Fitting a nanobody to a Caldilinea carrier domain

The surface this nanobody covers is a mostly helical patch of a carrier domain-containing protein from Caldilinea. Methionine, valine, leucine and isoleucine make up its hydrophobic part, with acidic side chains and a loop nearby. All structures and binding effects described here are predicted, and none has been measured.

Target sequence: MQTTTVKLDRDTVVQVILAALRDVLESQGVEELPALDETTRLIGRSAVLDSMGLVTLIVEVEQRLEADYDLVVVLADDRAMSQTRSPFLSVATLADYVMQLAAEQV

Starting nanobody: QVQLQESGGGLVQPGGSLRLSCAASGSGVSDAFMGWYRQAPGKQREPVAISDEDGTLNYAEPVKGRFTISRDNAQNKVYLQMNSLKPEDTAVYYCWLFNLRRGFKSWGQGTQVTVSS

Numbering runs sequentially along each chain, without an antibody scheme. At the start, the binder's Phe33 in CDR1 and Ile50 and Asn58 in CDR2 gather around target Met52. Its CDR3 residues Trp96, Phe98 and Leu100, with framework Tyr37 and Trp107, cover the stretch around target Val55 and Val59. Each step makes one or more swaps in the parent, the best design so far.

The F33W, N58Y, L100M and R102V variant is predicted to bind far more weakly than the parent. Binder Phe33 and Leu100 both rest on target Val55 in the parent, while the variant has no reliable modelled placement. Larger rings near target Met52 may crowd the fit, but no one swap can be blamed.

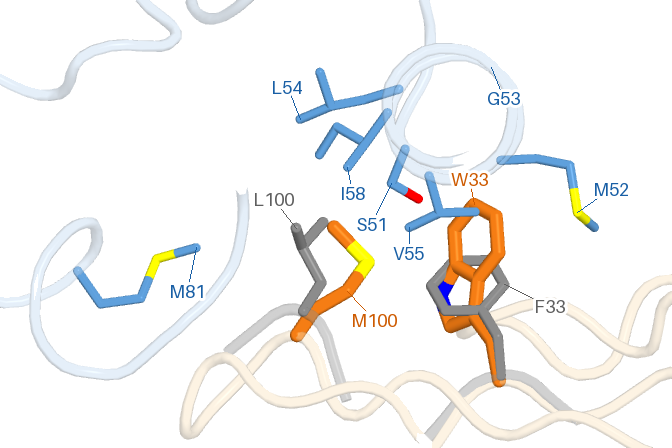
L100M and F33W overlaid on the parent's pose near target Met52, Leu54 and Val55, with old side chains gray, new ones orange and target residues blue. Here and below, any dashes link polar atoms that lie close in one sampled model; the description keeps to bonds found in a majority of the models.

Against the target, the T56R variant is predicted to perform on par with the parent. Threonine and arginine alike only graze target Met52 from this CDR2 position, which may be why the added length and charge matter so little. The swap is not kept.

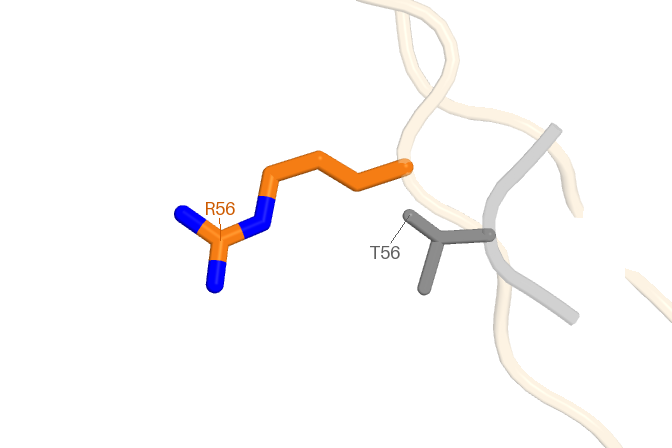
T56R, with no target residue near enough to be drawn.

Should D52H, F98Y, R102G and G103P be made, recognition of the target is expected to deteriorate sharply. In the parent, binder Phe98 lies on hydrophobic side chains and Gly103 forms a backbone hydrogen bond with target Asp77. The variant cannot be placed with confidence. Proline restricts the backbone and lacks an amide hydrogen, making it one plausible culprit.

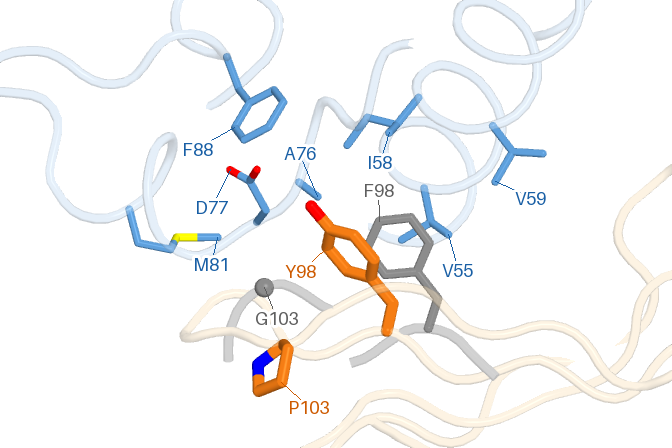
F98Y and G103P near target Val55, Ile58, Ala76 and Asp77.

Per the model, L100S probably impairs recognition severely. The binder's Leu100 nestles against target Leu54 and Val55, and with serine no dependable complex emerges. A short, polar side chain is likely a poor cover for these aliphatic residues.

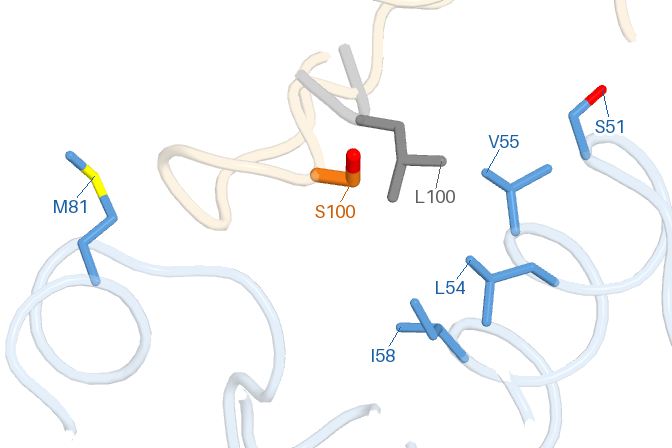
L100S beside target Ser51, Leu54 and Val55.

The F98W variant is expected to show much weaker binding than the parent. Binder Phe98 sits among target Val55, Ile58, Val59 and Ala76, whereas the tryptophan variant finds no convincing pose. Both residues are aromatic, so the site appears to select for size and shape as well.

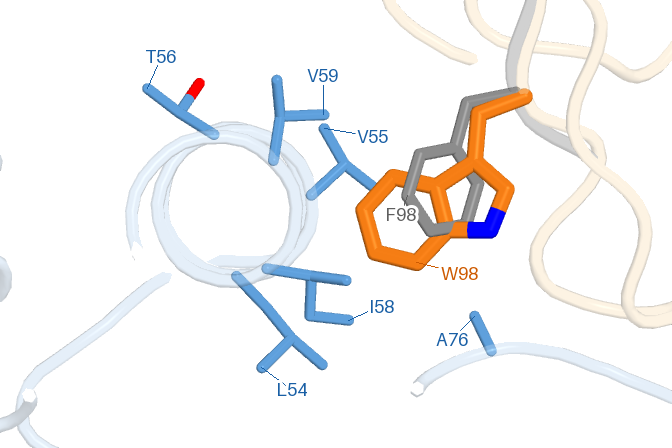
F98W overlaid on the parent's pose among target Val55, Ile58, Val59 and Ala76.

Against the target, the F33V, W96A, G103L and K105R variant performs far worse in the prediction, and its placement is uncertain. It gives up the binder's Phe33 and Trp96 rings, which both cover target Val55. Lost packing is a reasonable explanation, though the combination hides whatever the swaps at binder positions 103 and 105 contribute.

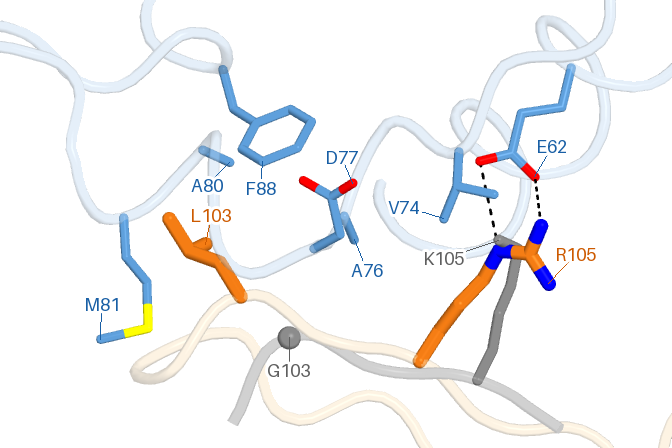
G103L and K105R near target Glu62, Asp77, Met81 and Phe88.

Should T56S, R102K and K105E be made, predicted recognition will deteriorate. Binder positions 56 and 102 only brush the target before and after. Lys105, however, forms a salt bridge with target Glu62, and glutamate puts a negative charge beside that same carboxylate. Repulsion is the likeliest cause, although this step does not isolate it.

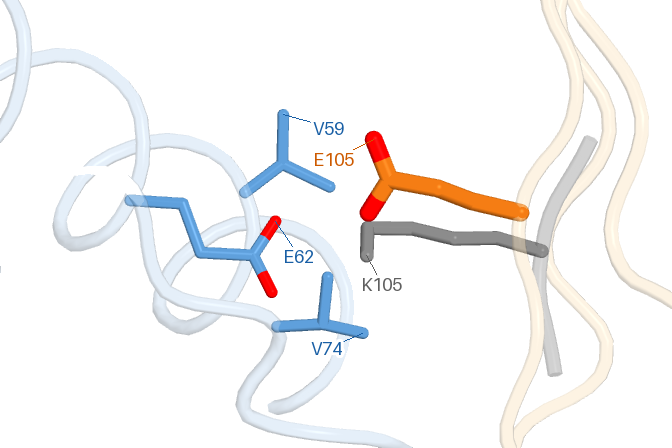
K105E beside target Val59, Glu62 and Val74.

Per the model, F33M probably weakens recognition greatly. The binder's Phe33 spans target Ser51, Met52 and Val55, and methionine leaves no trustworthy pose. Hydrophobicity alone seems insufficient here, perhaps because a flexible chain cannot reproduce the flat face of a ring.

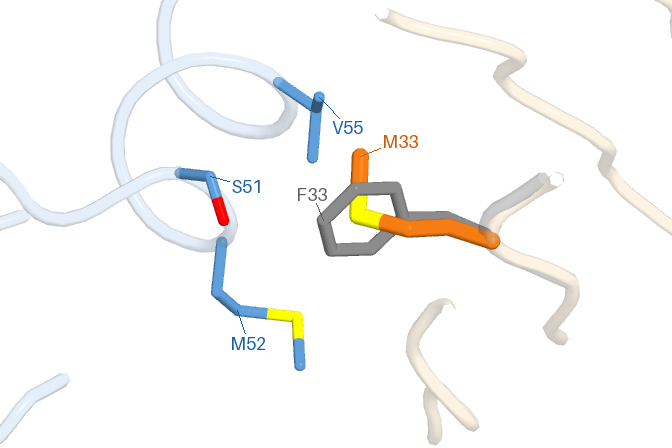
F33M overlaid on the parent's pose beside target Ser51, Met52 and Val55.

The G103F variant is predicted to show stronger binding than the parent. Glycine at this CDR3 position offers only its backbone hydrogen bond to target Asp77. Phenylalanine keeps that bond, adds another to the backbone of Asp78, and settles against target Ile58, Ala76, Asp77, Ala80, Met81 and Phe88. Binder Lys105 also gains contact with target Ala76. The ring appears to fill a largely hydrophobic hollow that glycine leaves empty, and this variant becomes the parent.

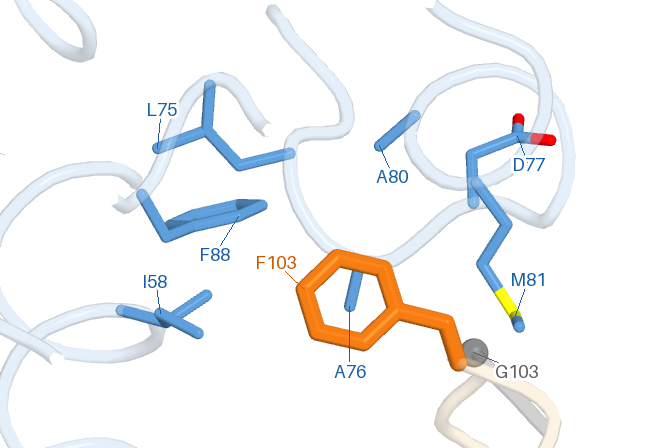
G103F among target Ile58, Ala76, Asp77, Ala80, Met81 and Phe88.

Against the target, the I50L, T56R and K105Q variant is predicted to outperform the parent. Binder Leu50 takes over the contact with target Met52, which Arg56 only skims. Gln105 trades the salt bridge to target Glu62 for a hydrogen bond and stays against Ala76, suggesting that a neutral donor suffices. Elsewhere, binder Leu100 gains target Ser51, while binder Asn58 eases away from Met52. The contacts single out no cause, and all three swaps are carried forward.

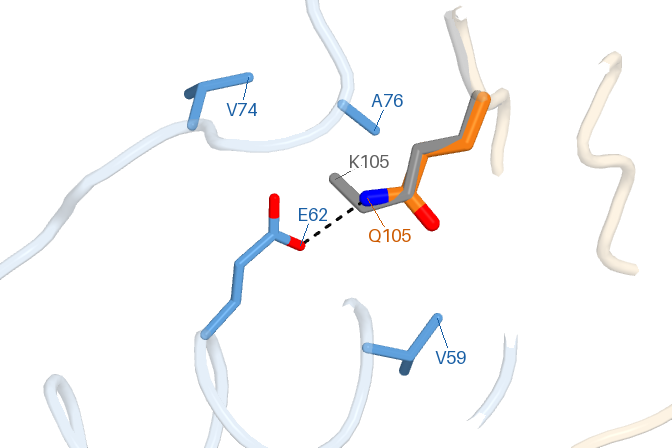
K105Q near target Glu62, Val74 and Ala76.

Should F98Y be made, recognition is expected to fall steeply. Tyrosine meets target Val55, Ile58 and Ala76 just as phenylalanine does, but binder Phe103 loses target Ile58 and binder Gln105 loses target Ala76. The added hydroxyl may be hard to accommodate in this nonpolar site, displacing nearby parts of CDR3.

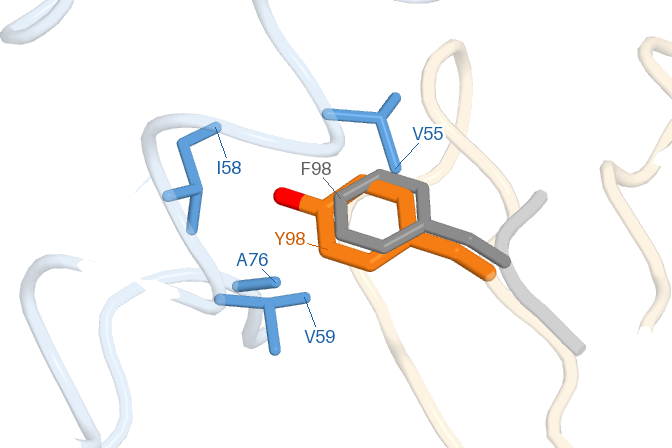
F98Y among target Val55, Ile58, Val59 and Ala76.

Per the model, L50I, S51Y and F98Y together probably impair recognition badly. Binder Ile50 holds target Met52 and binder Asn58 regains it, but Tyr51 loses the faint touch that serine made there. Binder Phe103 no longer packs against target Ile58, Ala76 or Asp77. This echoes the previous step, so F98Y could account for much of the loss.

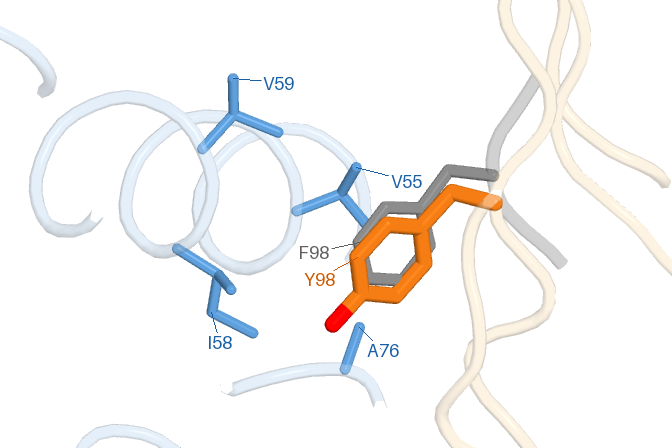
F98Y with target Val55, Ile58, Val59 and Ala76 around it.

The L50H, R56P, N58V and F104T variant is expected to bind far more weakly than the parent. Of the binder residues replaced, only Leu50 presses firmly on the target, at Met52. A polar histidine there, or a proline that reshapes CDR2, could be responsible, but there is no credible pose to tell.

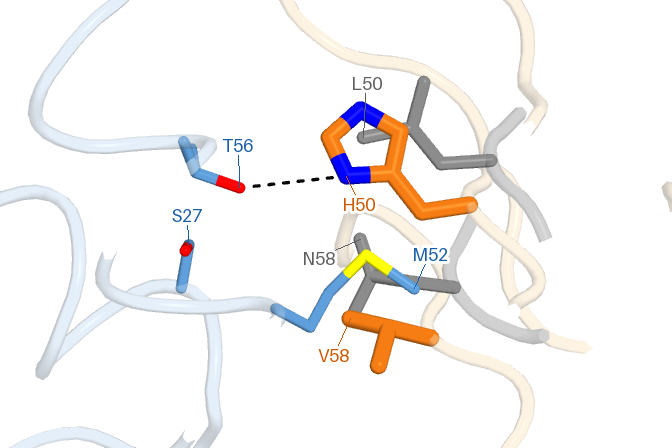
L50H and N58V near target Ser27, Met52 and Thr56.

Against the target, the L50A variant is computed to perform far worse than the parent. Alanine still reaches target Met52, and binder Arg56 even gains a salt bridge with target Asp50, so the contacts alone do not explain the drop. A methyl group probably buries much less of the methionine than leucine does.

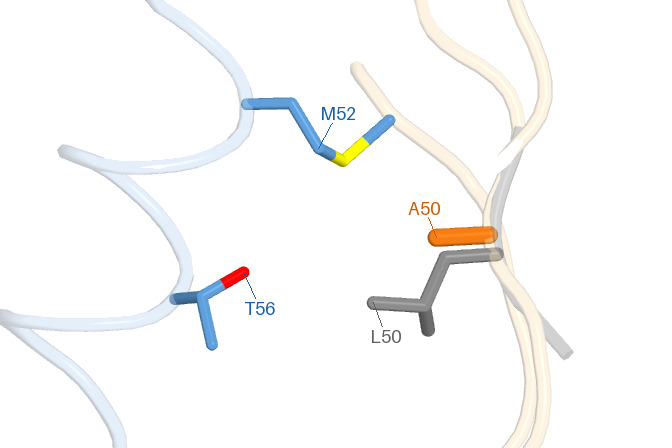
L50A beside target Met52 and Thr56.

Should F33K be made, modelled recognition will deteriorate greatly. The binder's ring over target Ser51, Met52 and Val55 is gone, and no clear binding arrangement remains. Lysine brings a charge that is likely costly to bury against these uncharged residues.

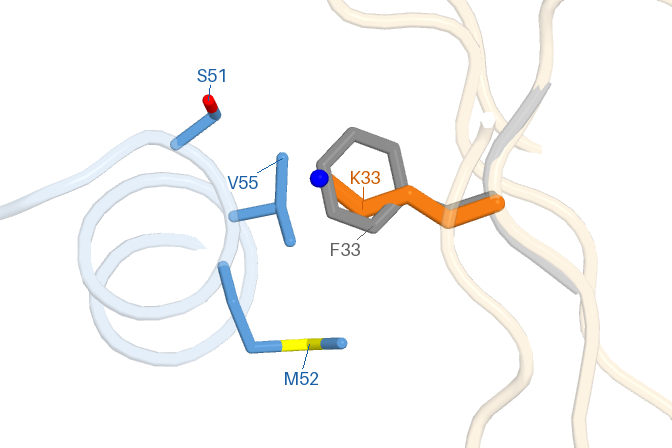
F33K overlaid on the parent's pose near target Ser51, Met52 and Val55.

Per the model, F33R probably impairs recognition severely too, again leaving the pose unresolved. Arginine has a flat end group, but it is charged and well hydrated, and apparently cannot stand in for a phenyl ring on target Met52 and Val55.

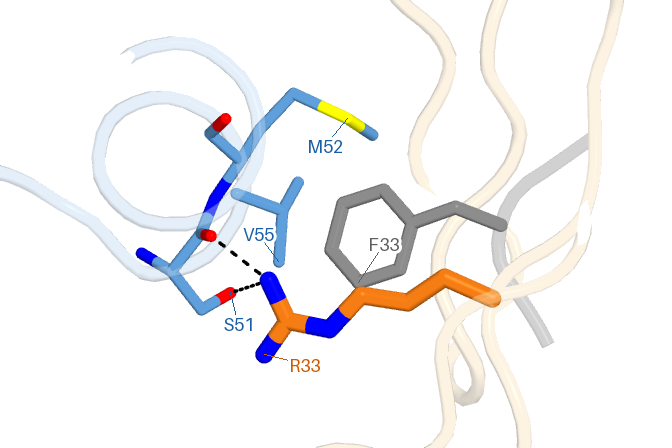
F33R beside target Ser51, Met52 and Val55.

The F33I, F103Y and F104P variant is predicted to show far weaker binding than the parent, and it cannot be positioned reliably. It removes the ring over target Met52, adds a hydroxyl to the ring near target Met81 and Phe88, and puts proline where the binder only brushes target Ala76. Any of these could contribute.

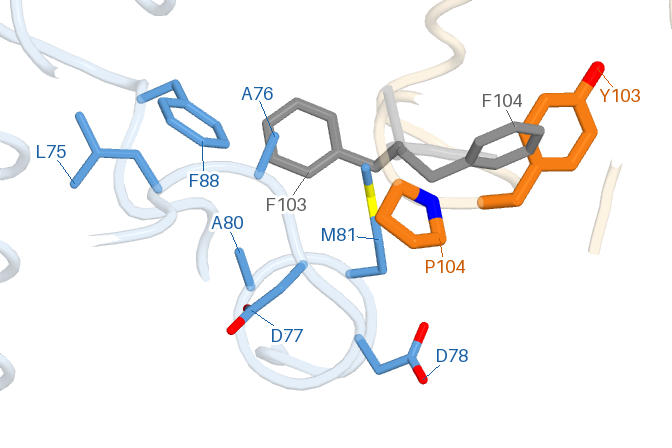
F103Y and F104P near target Ala76, Asp77, Met81 and Phe88.

Against the target, the F33M, L50I, N58Y and Q105R variant is predicted to fare far worse than the parent. Binder Ile50 and Tyr58 both lie against target Met52, and Arg105 forms a salt bridge with target Glu62. Yet binder Met33 reaches only target Ser51 and Val55, missing Met52, and binder Phe103 loses target Ile58. Given its earlier result as a single swap, F33M is the leading suspect.

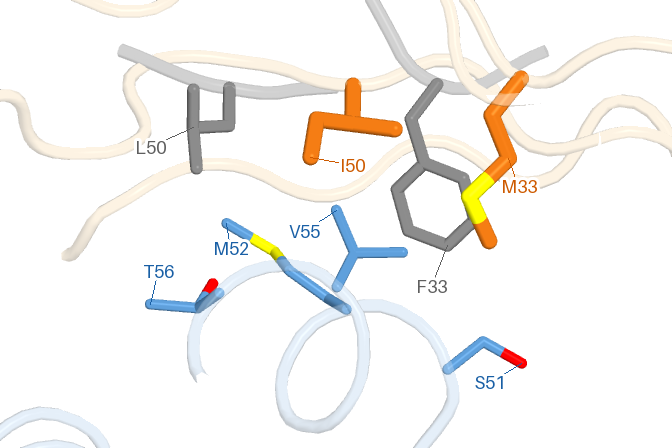
F33M and L50I near target Ser51, Met52, Val55 and Thr56.

Should L50I, R56N, N58Y and F103L be made, recognition is expected to improve. Binder Tyr58 leans on target Met52, which asparagine hardly reaches, while Ile50 maintains its contact and Asn56 stays peripheral. Leu103 touches less of the target than phenylalanine does, but retains Met81, Phe88 and the backbone hydrogen bonds with Asp77 and Asp78. Binder Gln44 and Phe98 regain target Gln63 and Val59, respectively. Fuller cover of Met52 and an easier fit for CDR3 may both help, though neither is tested alone. All four swaps are kept.

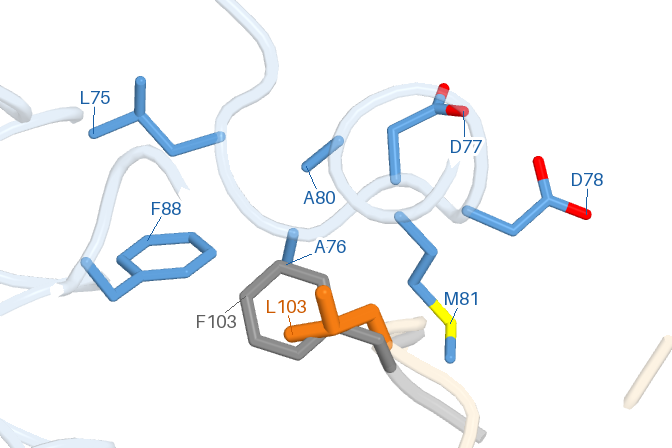
F103L among target Asp77, Asp78, Met81 and Phe88.

This variant is the best design overall and is predicted to bind far better than the starting nanobody, from which it differs by T56N, N58Y, G103L and K105Q.

Final nanobody: QVQLQESGGGLVQPGGSLRLSCAASGSGVSDAFMGWYRQAPGKQREPVAISDEDGNLYYAEPVKGRFTISRDNAQNKVYLQMNSLKPEDTAVYYCWLFNLRRLFQSWGQGTQVTVSS

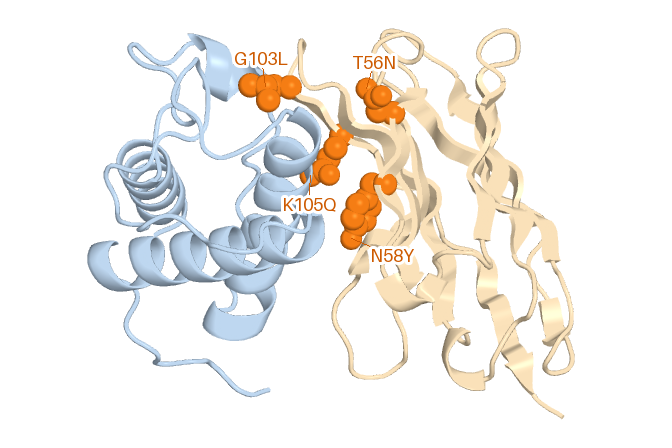
The whole final complex, with the target pale blue, the binder pale orange and the side chains that differ from the start as orange spheres.

The predictions favor a binder that covers target Met52, Val55 and Val59 with closely fitted hydrophobic side chains. On the binder, that means phenylalanine at positions 33 and 98, leucine at 100, and isoleucine or leucine at 50, with Tyr58 as a possible extra partner for Met52. Binder Tyr37, Trp96 and Trp107 complete the cover of Val59, and Gln44 and the backbone of Arg45 meet target Gln63, though none of these is varied alone.

Toward target Met81 and Phe88, the predictions favor a hydrophobic residue at binder position 103, phenylalanine or leucine, whose backbone pairs with target Asp77 and Asp78. Binder position 105 suits a hydrogen bond donor for target Glu62, such as glutamine, while position 56 seems fairly tolerant. The swaps to avoid, by these predictions, put a flexible or charged side chain at 33, a larger or hydroxylated ring at 98, a small residue at 50 or 100, or, probably, a negative charge at 105.